Biochemist: The target is a dinitrogenase iron-molybdenum cofactor biosynthesis domain-containing protein from a Micrarchaeota archaeon.

Target sequence: MIEEYSFGRIVISGKEYSNDVILIGGKVYPEWWRRKGHFLSREDLGPILKAQIRTLIIGKGYNSVMRIGEDVREYCREKGIELIELGSREAVEKVNELMWGKRHATKDDADSAKPAKGIAAGIHLTC

Starting binder sequence: PPPSDAELQEMLDMFRNMMKKVKNAKAKGMTPQQGEKIFEDFGDMYLIMREMMGGNAQQVIDRFKKELSEEEFQVFLAKQEYFGKKYQ

A model of the two together, with the target as the first chain:
Amino acid sequence: MIEEYSFGRIVISGKEYSNDVILIGGKVYPEWWRRKGHFLSREDLGPILKAQIRTLIIGKGYNSVMRIGEDVREYCREKGIELIELGSREAVEKVNELMWGKRHATKDDADSAKPAKGIAAGIHLTC
Amino acid sequence: PPPSDAELQEMLDMFRNMMKKVKNAKAKGMTPQQGEKIFEDFGDMYLIMREMMGGNAQQVIDRFKKELSEEEFQVFLAKQEYFGKKYQ
């Protein structure tokens, strides 16, 4: 589960990441980058496009600067995916809630829960 | 108002996170795209910290001098000077 988040840093299941991440059913895809800096297009979803999910959580950055393209919204509508967009601190809390059944991380909680497979997230760590 | 201790720690953590990001990128062989993204992140960090410190820049400088290595502190000062001129 996500244990810590701050500008430019995220800790997931004891591992620290300095760049943006995708999570799908508890699996971390590190080094997530987008073709246009503060803009998310459908192509940028990467492995999410091949996953069977019901909910996609997008962390829009420390100051919520990232914008979400209409093509992403259309993709989610076409697939019946609930799109939840938040600033990245709130997104981390939502991922823990939906993927692991918790609003904040503890060591005991992380060990006791299997991640929900129908949940994916993309978390932008900086602005 | 002067930044709280929590705000000072947050600014210090932001800078340390960026220094670690640079270290990791250099260890892997930094691409021009990674360099450009890191430059943008430093600029964004500068603007966020400027808002947090308000008119109390000396307090932040004093805390960073105390907490960072001399090498890291000189990087911080160089970034502050560069982005201070850029975002005048």

Structural biologist: Every structure and binding outcome here is a computed prediction, not a measurement.

Biochemist: The first candidate is Lys20Arg + Asp44His. What do the original residues touch?

Structural biologist: Lys20, on the binder's first helix, forms a salt bridge with target Glu16, and Asp44, on its second, rests against target Cys127. The pair is predicted to bind far more weakly. Arg20 keeps the bridge but sits near the target's positive Arg9, while His44 still meets Cys127. Repulsion or the lost acid could be responsible, and the two can't be separated.

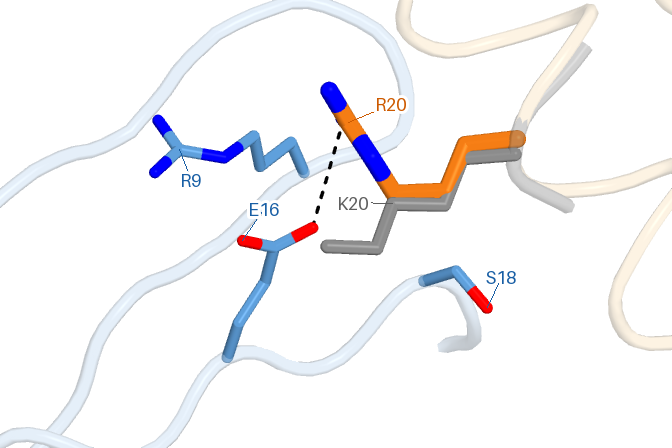
Lys20Arg beside target Arg9, Glu16 and Ser18, with the old side chain gray, the new one orange and target residues blue. These views use one predicted model apiece and draw its polar contacts as dashes; some don't hold up in repeat predictions, and the text doesn't count them.

Biochemist: What about Asp41Thr?

Structural biologist: Binder Asp41 lies against target Thr126 and hydrogen-bonds to it. This candidate ranks far lower. Threonine touches Thr126 and the target's Phe7 but makes no such bond, which suggests that nonpolar contact is a poor replacement for the carboxylate.

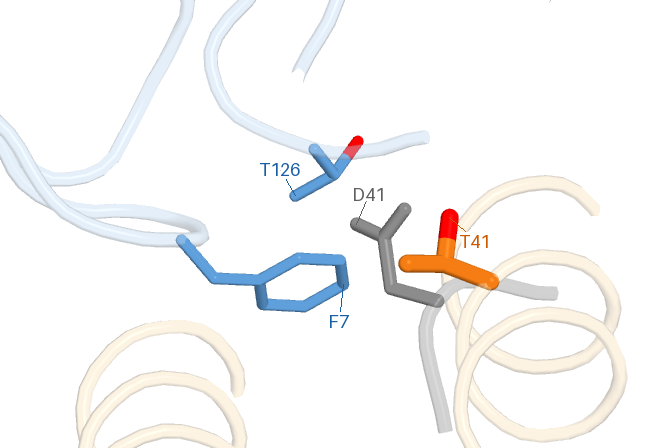
Asp41Thr with target Phe7 and Thr126.

Biochemist: And Gln33Asn, on the second helix?

Structural biologist: Binder Gln33 only grazes target Trp33. The calculation favors the substitution, so it joins the best design so far. Asn33 lightly brushes target Arg34 and Arg35, while binder Lys37 gains hydrogen bonds to their backbone and binder Lys21 shifts from target Ser18 to Asn19. The shorter amide may let its neighbors settle against this loop.

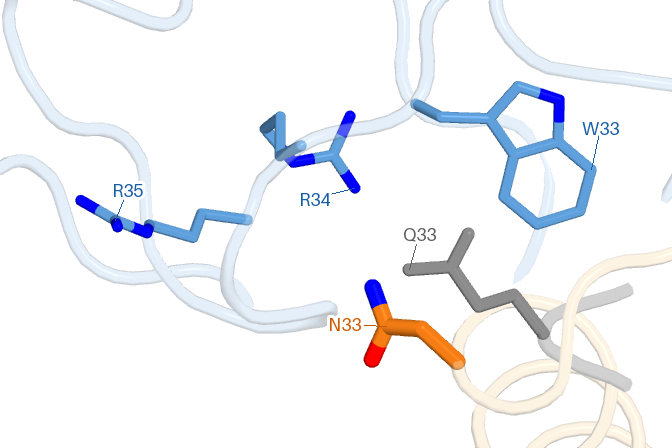
Gln33Asn with target Trp33, Arg34 and Arg35.

Biochemist: With Asn33 in place, how does Met18Leu + Ile48Tyr fare?

Structural biologist: Both original residues contact target Phe7, and Ile48 also meets target Tyr62 and Cys127. The candidate ranks about level with the best design so far and isn't kept. Leu18 preserves the Phe7 contact, while Tyr48 keeps Tyr62 and trades its other partners for target Asn63. The patch seems to tolerate this rearrangement, though opposing effects could be cancelling.

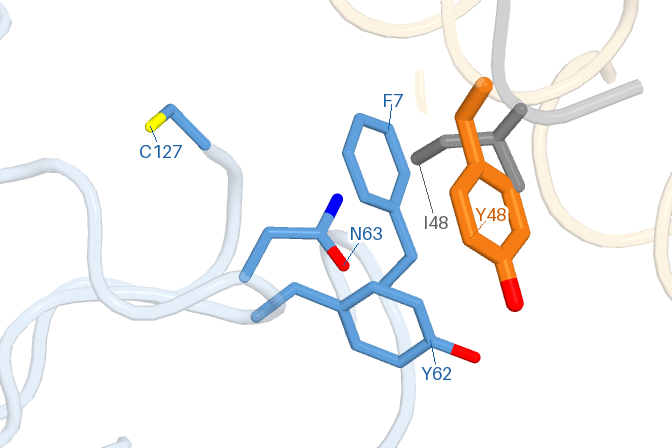
Ile48Tyr with target Phe7, Tyr62, Asn63 and Cys127.

Biochemist: What happens with Asp41Pro?

Structural biologist: That replaces the aspartate bonded to target Thr126, and it is computed to be highly unfavorable. The binder can no longer be placed reliably, so there are no new contacts to describe. Like threonine, proline lacks the carboxylate, and without a backbone NH it probably disrupts the helix too.

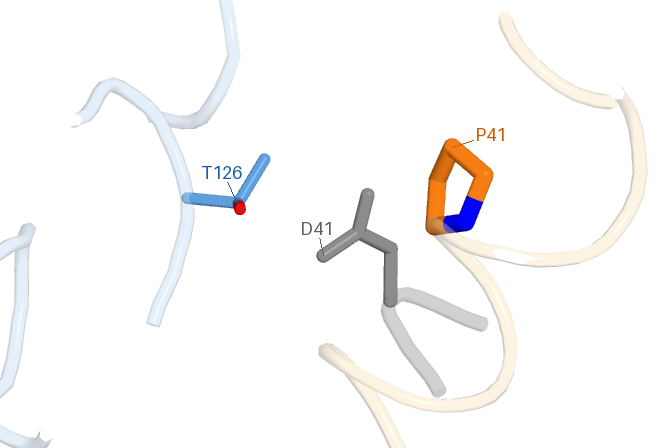
Asp41Pro with target Thr126.

Biochemist: Next is Lys79Tyr, on the fourth helix.

Structural biologist: Binder Lys79 has no lasting contact with the target. The candidate is predicted to bind much worse. Tyrosine doesn't reach the target either, and although binder Lys21 stops nestling against target Asn19, the contacts don't explain so large a loss.

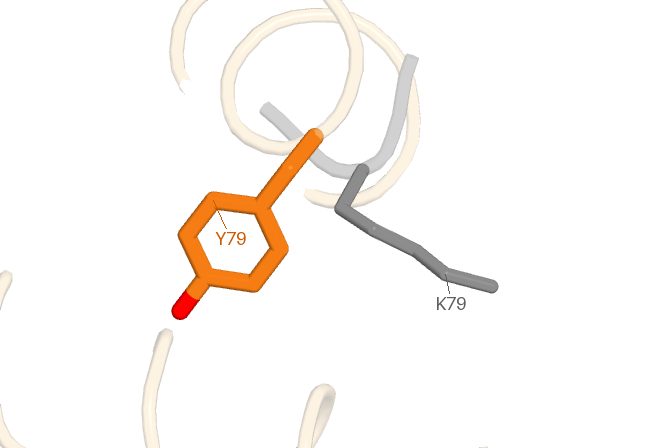
Lys79Tyr, with no target residue near enough to draw.

Biochemist: And Lys26Arg + Lys86Leu?

Structural biologist: These lysines, on the binder's first and fourth helices, have no steady partner on the target. The pair ranks higher, and both substitutions are carried forward. Neither new residue engages the target, but binder Met14 now meets target Tyr62 and binder Lys21 meets target Trp33, while binder Lys20 comes near the like charge of target Arg9. Any benefit looks indirect, and neither substitution can be credited alone.

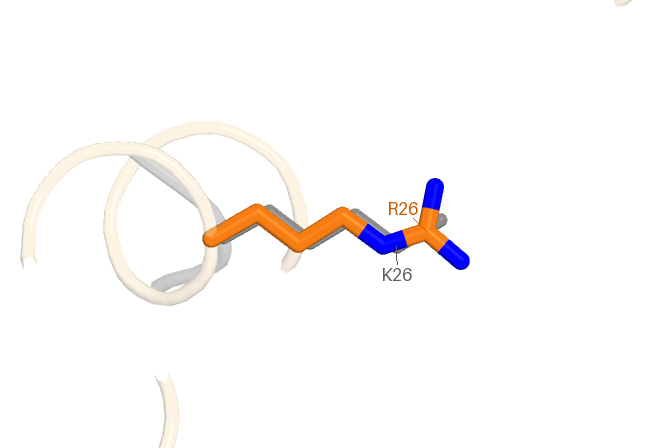
Lys26Arg, with no target residue close enough to show.

Biochemist: What does Lys20Asp do to that design?

Structural biologist: Binder Lys20 is bridged to target Glu16, with target Arg9 nearby. Reversing its charge is strongly disfavored by the calculation. Aspartate puts a negative charge next to Glu16, and other first-helix contacts with target Gly8, Asn19 and Tyr62 fall away. Repulsion between the acids is the likely cause.

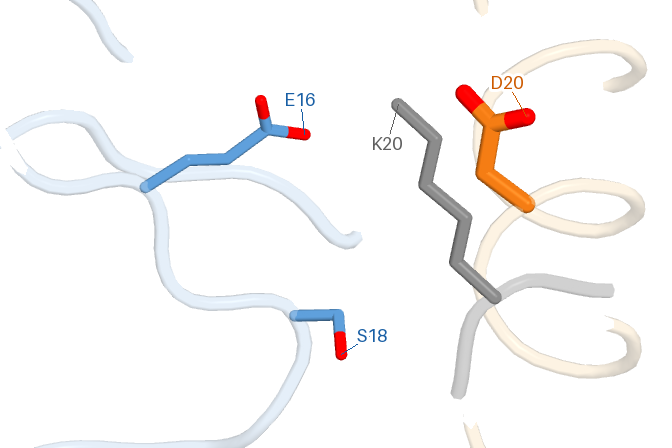
Lys20Asp with target Glu16 and Ser18.

Biochemist: How about Glu40Asn + Met45Tyr?

Structural biologist: Binder Glu40 just skims target Gly37, and binder Met45 leans on target Phe7. Together the substitutions rank far lower, and the prediction yields no dependable arrangement of the complex. A rigid ring might fit poorly where methionine was, but this pair can't establish that.

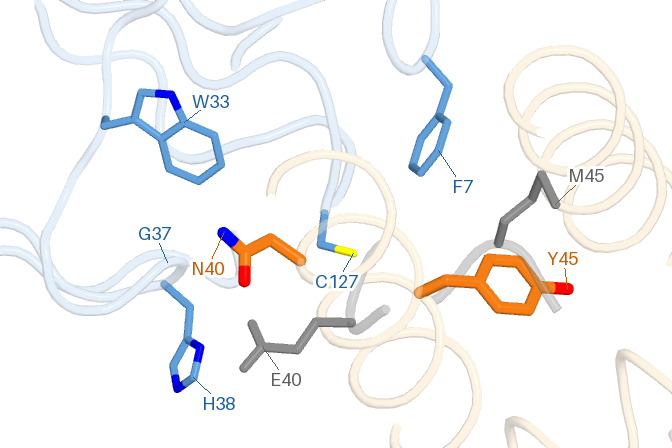
Glu40Asn + Met45Tyr with target Phe7, Trp33, Gly37, His38 and Cys127.

Biochemist: Then comes Ile38Val + Asp44Asn.

Structural biologist: Binder Ile38 sits against target Trp33. Binder Asp44 touches target Cys127 and, in this design, hydrogen-bonds to target His38. The predicted binding is much weaker. The smaller valine hardly reaches Trp33, and Asn44 keeps Cys127 but loses the bond to His38. Either loss could matter, though both candidates that replace Asp44 have fared badly.

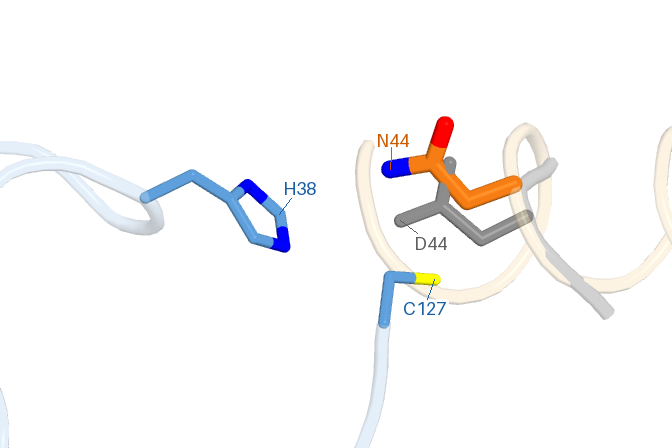
Asp44Asn with target His38 and Cys127.

Biochemist: What about Lys21His?

Structural biologist: Binder Lys21 hydrogen-bonds to target Asn19 and lies along both that residue and target Trp33. Histidine is computed to be very unfavorable, and the binder's position becomes uncertain. Lysine offers a long nonpolar stem with a hydrogen-bonding tip, and a short, stiff ring probably can't do both jobs.

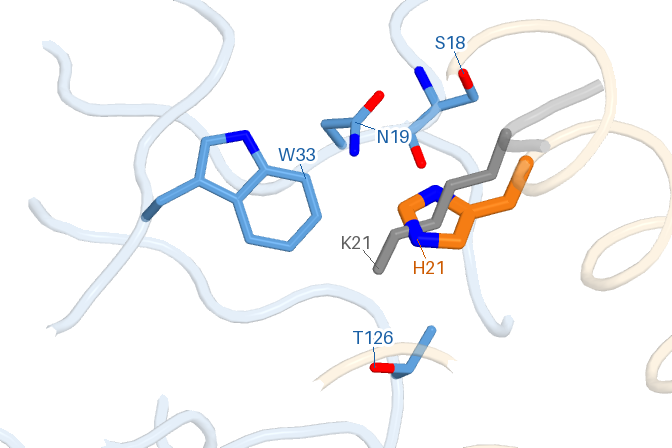
Lys21His with target Ser18, Asn19, Trp33 and Thr126.

Biochemist: And Glu40Asn by itself?

Structural biologist: Binder Glu40 has only that glancing contact with target Gly37. Alone, the substitution also ranks far lower, so the earlier loss needn't have come from Met45Tyr. Asn40 finds no stable partner, and binder Lys21 slips from target Asn19 and Trp33 toward Ser18. The local contacts don't account for this. Possibly the acid complements the target's basic loop, or asparagine supports the helix less well.

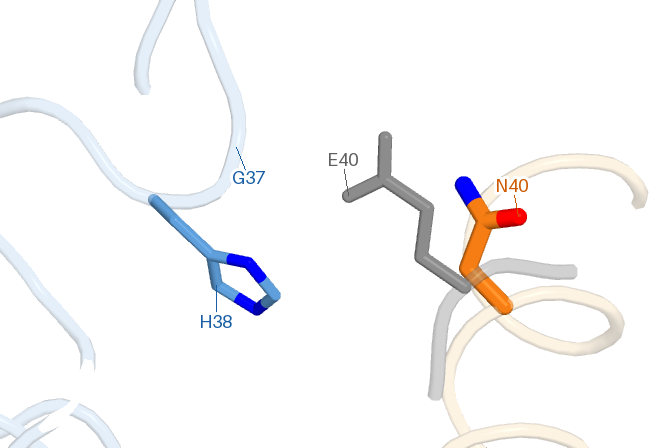
Glu40Asn with target Gly37 and His38.

Biochemist: What happens with Lys37Gln?

Structural biologist: Binder Lys37 touches target Trp33 and Gly37, but in the best design so far it no longer shows its earlier backbone hydrogen bonds. Glutamine is predicted to bind more tightly and is carried forward. It keeps both contacts and bonds to the backbone of target Arg34 and Arg35, while binder Asn33 also bonds to the Arg35 backbone. A neutral amide can donate and accept hydrogen bonds, and likely suits this positively charged loop better than another positive charge.

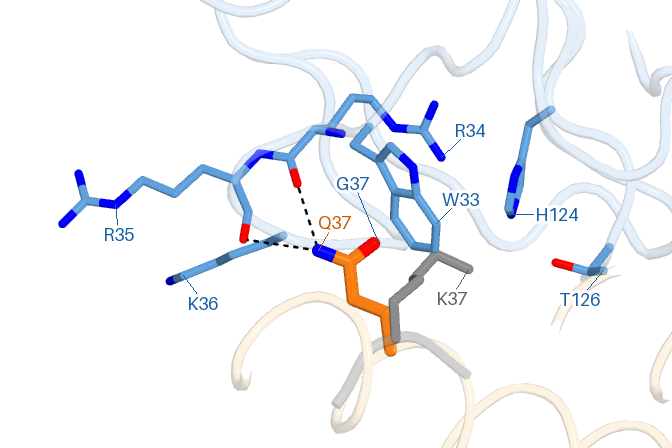
Lys37Gln with target Trp33, Arg34, Arg35, Lys36 and Gly37.

Biochemist: On that background, what does Lys20His do?

Structural biologist: Binder Lys20 still has its salt bridge with target Glu16. The calculation finds essentially no difference, so lysine stays. Histidine makes only faint contact with target Glu16 and Ser18, while binder Asn17 gains a hydrogen bond to target Ser6. The bridge therefore seems dispensable, which supports repulsion as the trouble with aspartate here.

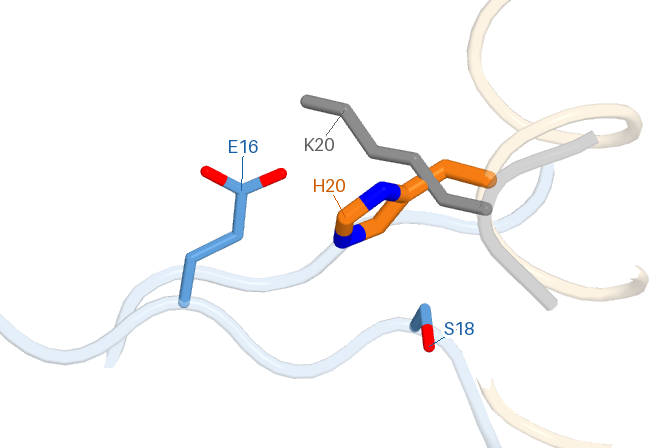
Lys20His with target Glu16 and Ser18.

Biochemist: And Ile38Tyr?

Structural biologist: Binder Ile38 provides nonpolar contact with target Trp33. The substitution is heavily disfavored by the calculation. Tyrosine still meets Trp33, but binder Lys21 loses that ring and its bond to target Asn19, moving to Ser18. The larger side chain may crowd the lysine out.

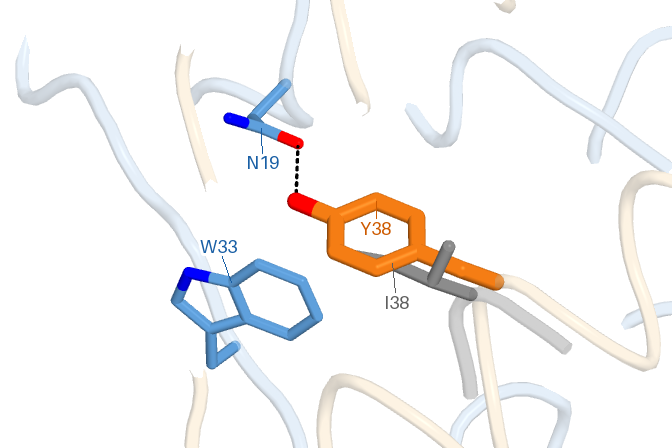
Ile38Tyr with target Asn19 and Trp33.

Biochemist: What about Gln37Glu?

Structural biologist: Binder Gln37 touches target Trp33 and Gly37 and bonds to the backbone of target Arg34 and Arg35. Glutamate is predicted to bind far worse. It gains a salt bridge with Arg34, but loses the backbone bonds and sits near the target's negative Asp20. A carboxylate can't donate hydrogen bonds, and with both charges nearby, this site appears to prefer a neutral group.

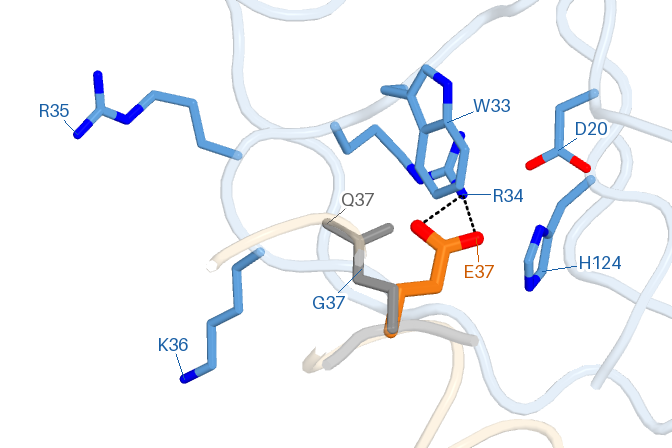
Gln37Glu with target Asp20, Trp33, Arg34, Arg35 and Gly37.

Biochemist: How does Met14Tyr + Asn17Glu fare?

Structural biologist: Binder Met14 contacts target Phe7 and Tyr62. Binder Asn17 hydrogen-bonds to the Phe7 backbone and lies against target Gly8 and Arg9. The candidate ranks much lower. Tyr14 keeps both aromatic partners and adds a bond to target Asn63, but Glu17 merely touches Phe7, and binder Glu10 loses its bond to Tyr62. Losing the backbone bond may be costly, though the tyrosine's bulk could also contribute.

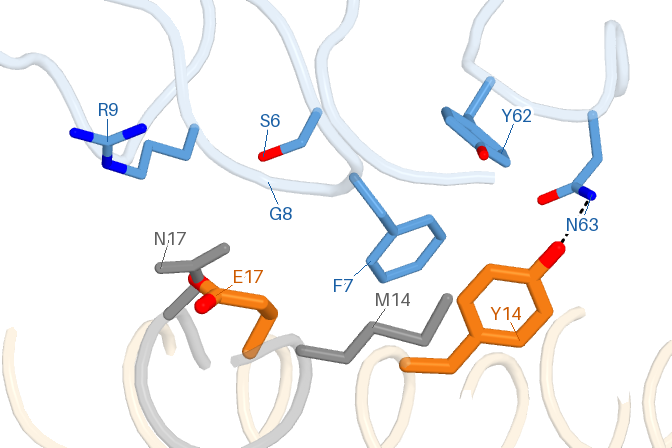
Met14Tyr + Asn17Glu with target Phe7, Gly8, Arg9, Tyr62 and Asn63.

Biochemist: And Met18Phe?

Structural biologist: Binder Met18 rests on target Phe7. This substitution is computed to be unfavorable. Phenylalanine loses that contact and only brushes target Thr126, and binder Lys21 loses its bond to target Asn19. Since leucine kept the Phe7 contact, the site probably accommodates an aliphatic chain more easily than a ring.

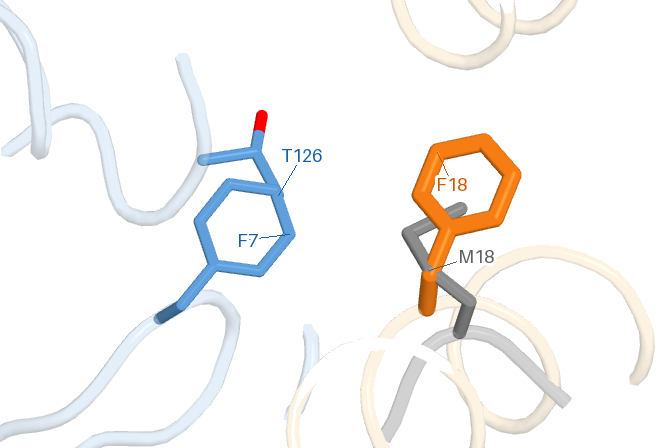
Met18Phe with target Phe7 and Thr126.

Biochemist: Which design is best overall?

Structural biologist: The one carrying Lys26Arg + Gln33Asn + Lys37Gln + Lys86Leu. It is predicted to bind far better than the starting design, and its interface is modelled with confidence.

Final binder sequence: PPPSDAELQEMLDMFRNMMKKVKNARAKGMTPNQGEQIFEDFGDMYLIMREMMGGNAQQVIDRFKKELSEEEFQVFLAKQEYFGKLYQ

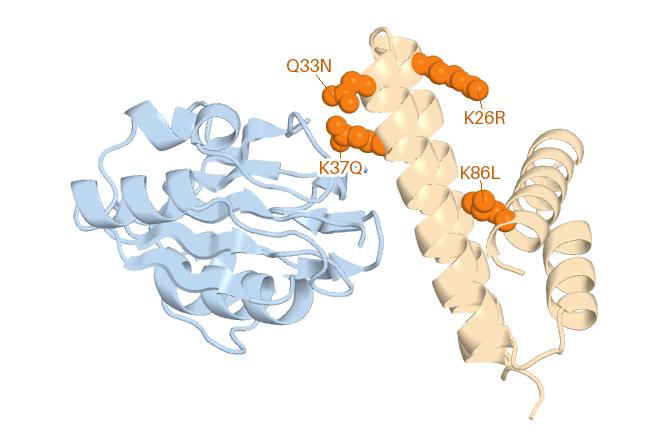
The whole final complex, with the target pale blue, the binder pale orange and side chains that differ from the start as orange spheres.

Biochemist: So what does this target want from a binder?

Structural biologist: The predictions favor a nonpolar patch over target Phe7 and Tyr62, supplied by binder Met14, Met18, Met45 and Ile48, with Leu18 and Tyr48 tolerated as a pair. At target Trp33 they favor binder Ile38 alongside Lys21, which also bonds to target Asn19. Along the backbone of target Arg34 and Arg35, they favor neutral amides, Asn33 and Gln37.

They also support keeping binder Asp41 for target Thr126, and Glu40 despite its slight contact. Binder Asp44, bonded to target His38, and Asn17, bonded to the target's Phe7 backbone, look worth keeping too, though they were only changed in pairs. Binder position 20 accepts lysine or histidine.

The calculation disfavors acids at binder positions 20 and 37, aromatic rings at 18, 21 and 38, and threonine or proline at 41. Away from the interface, it favors Arg26 with Leu86 and disfavors Tyr79, so even positions that don't touch the target deserve care.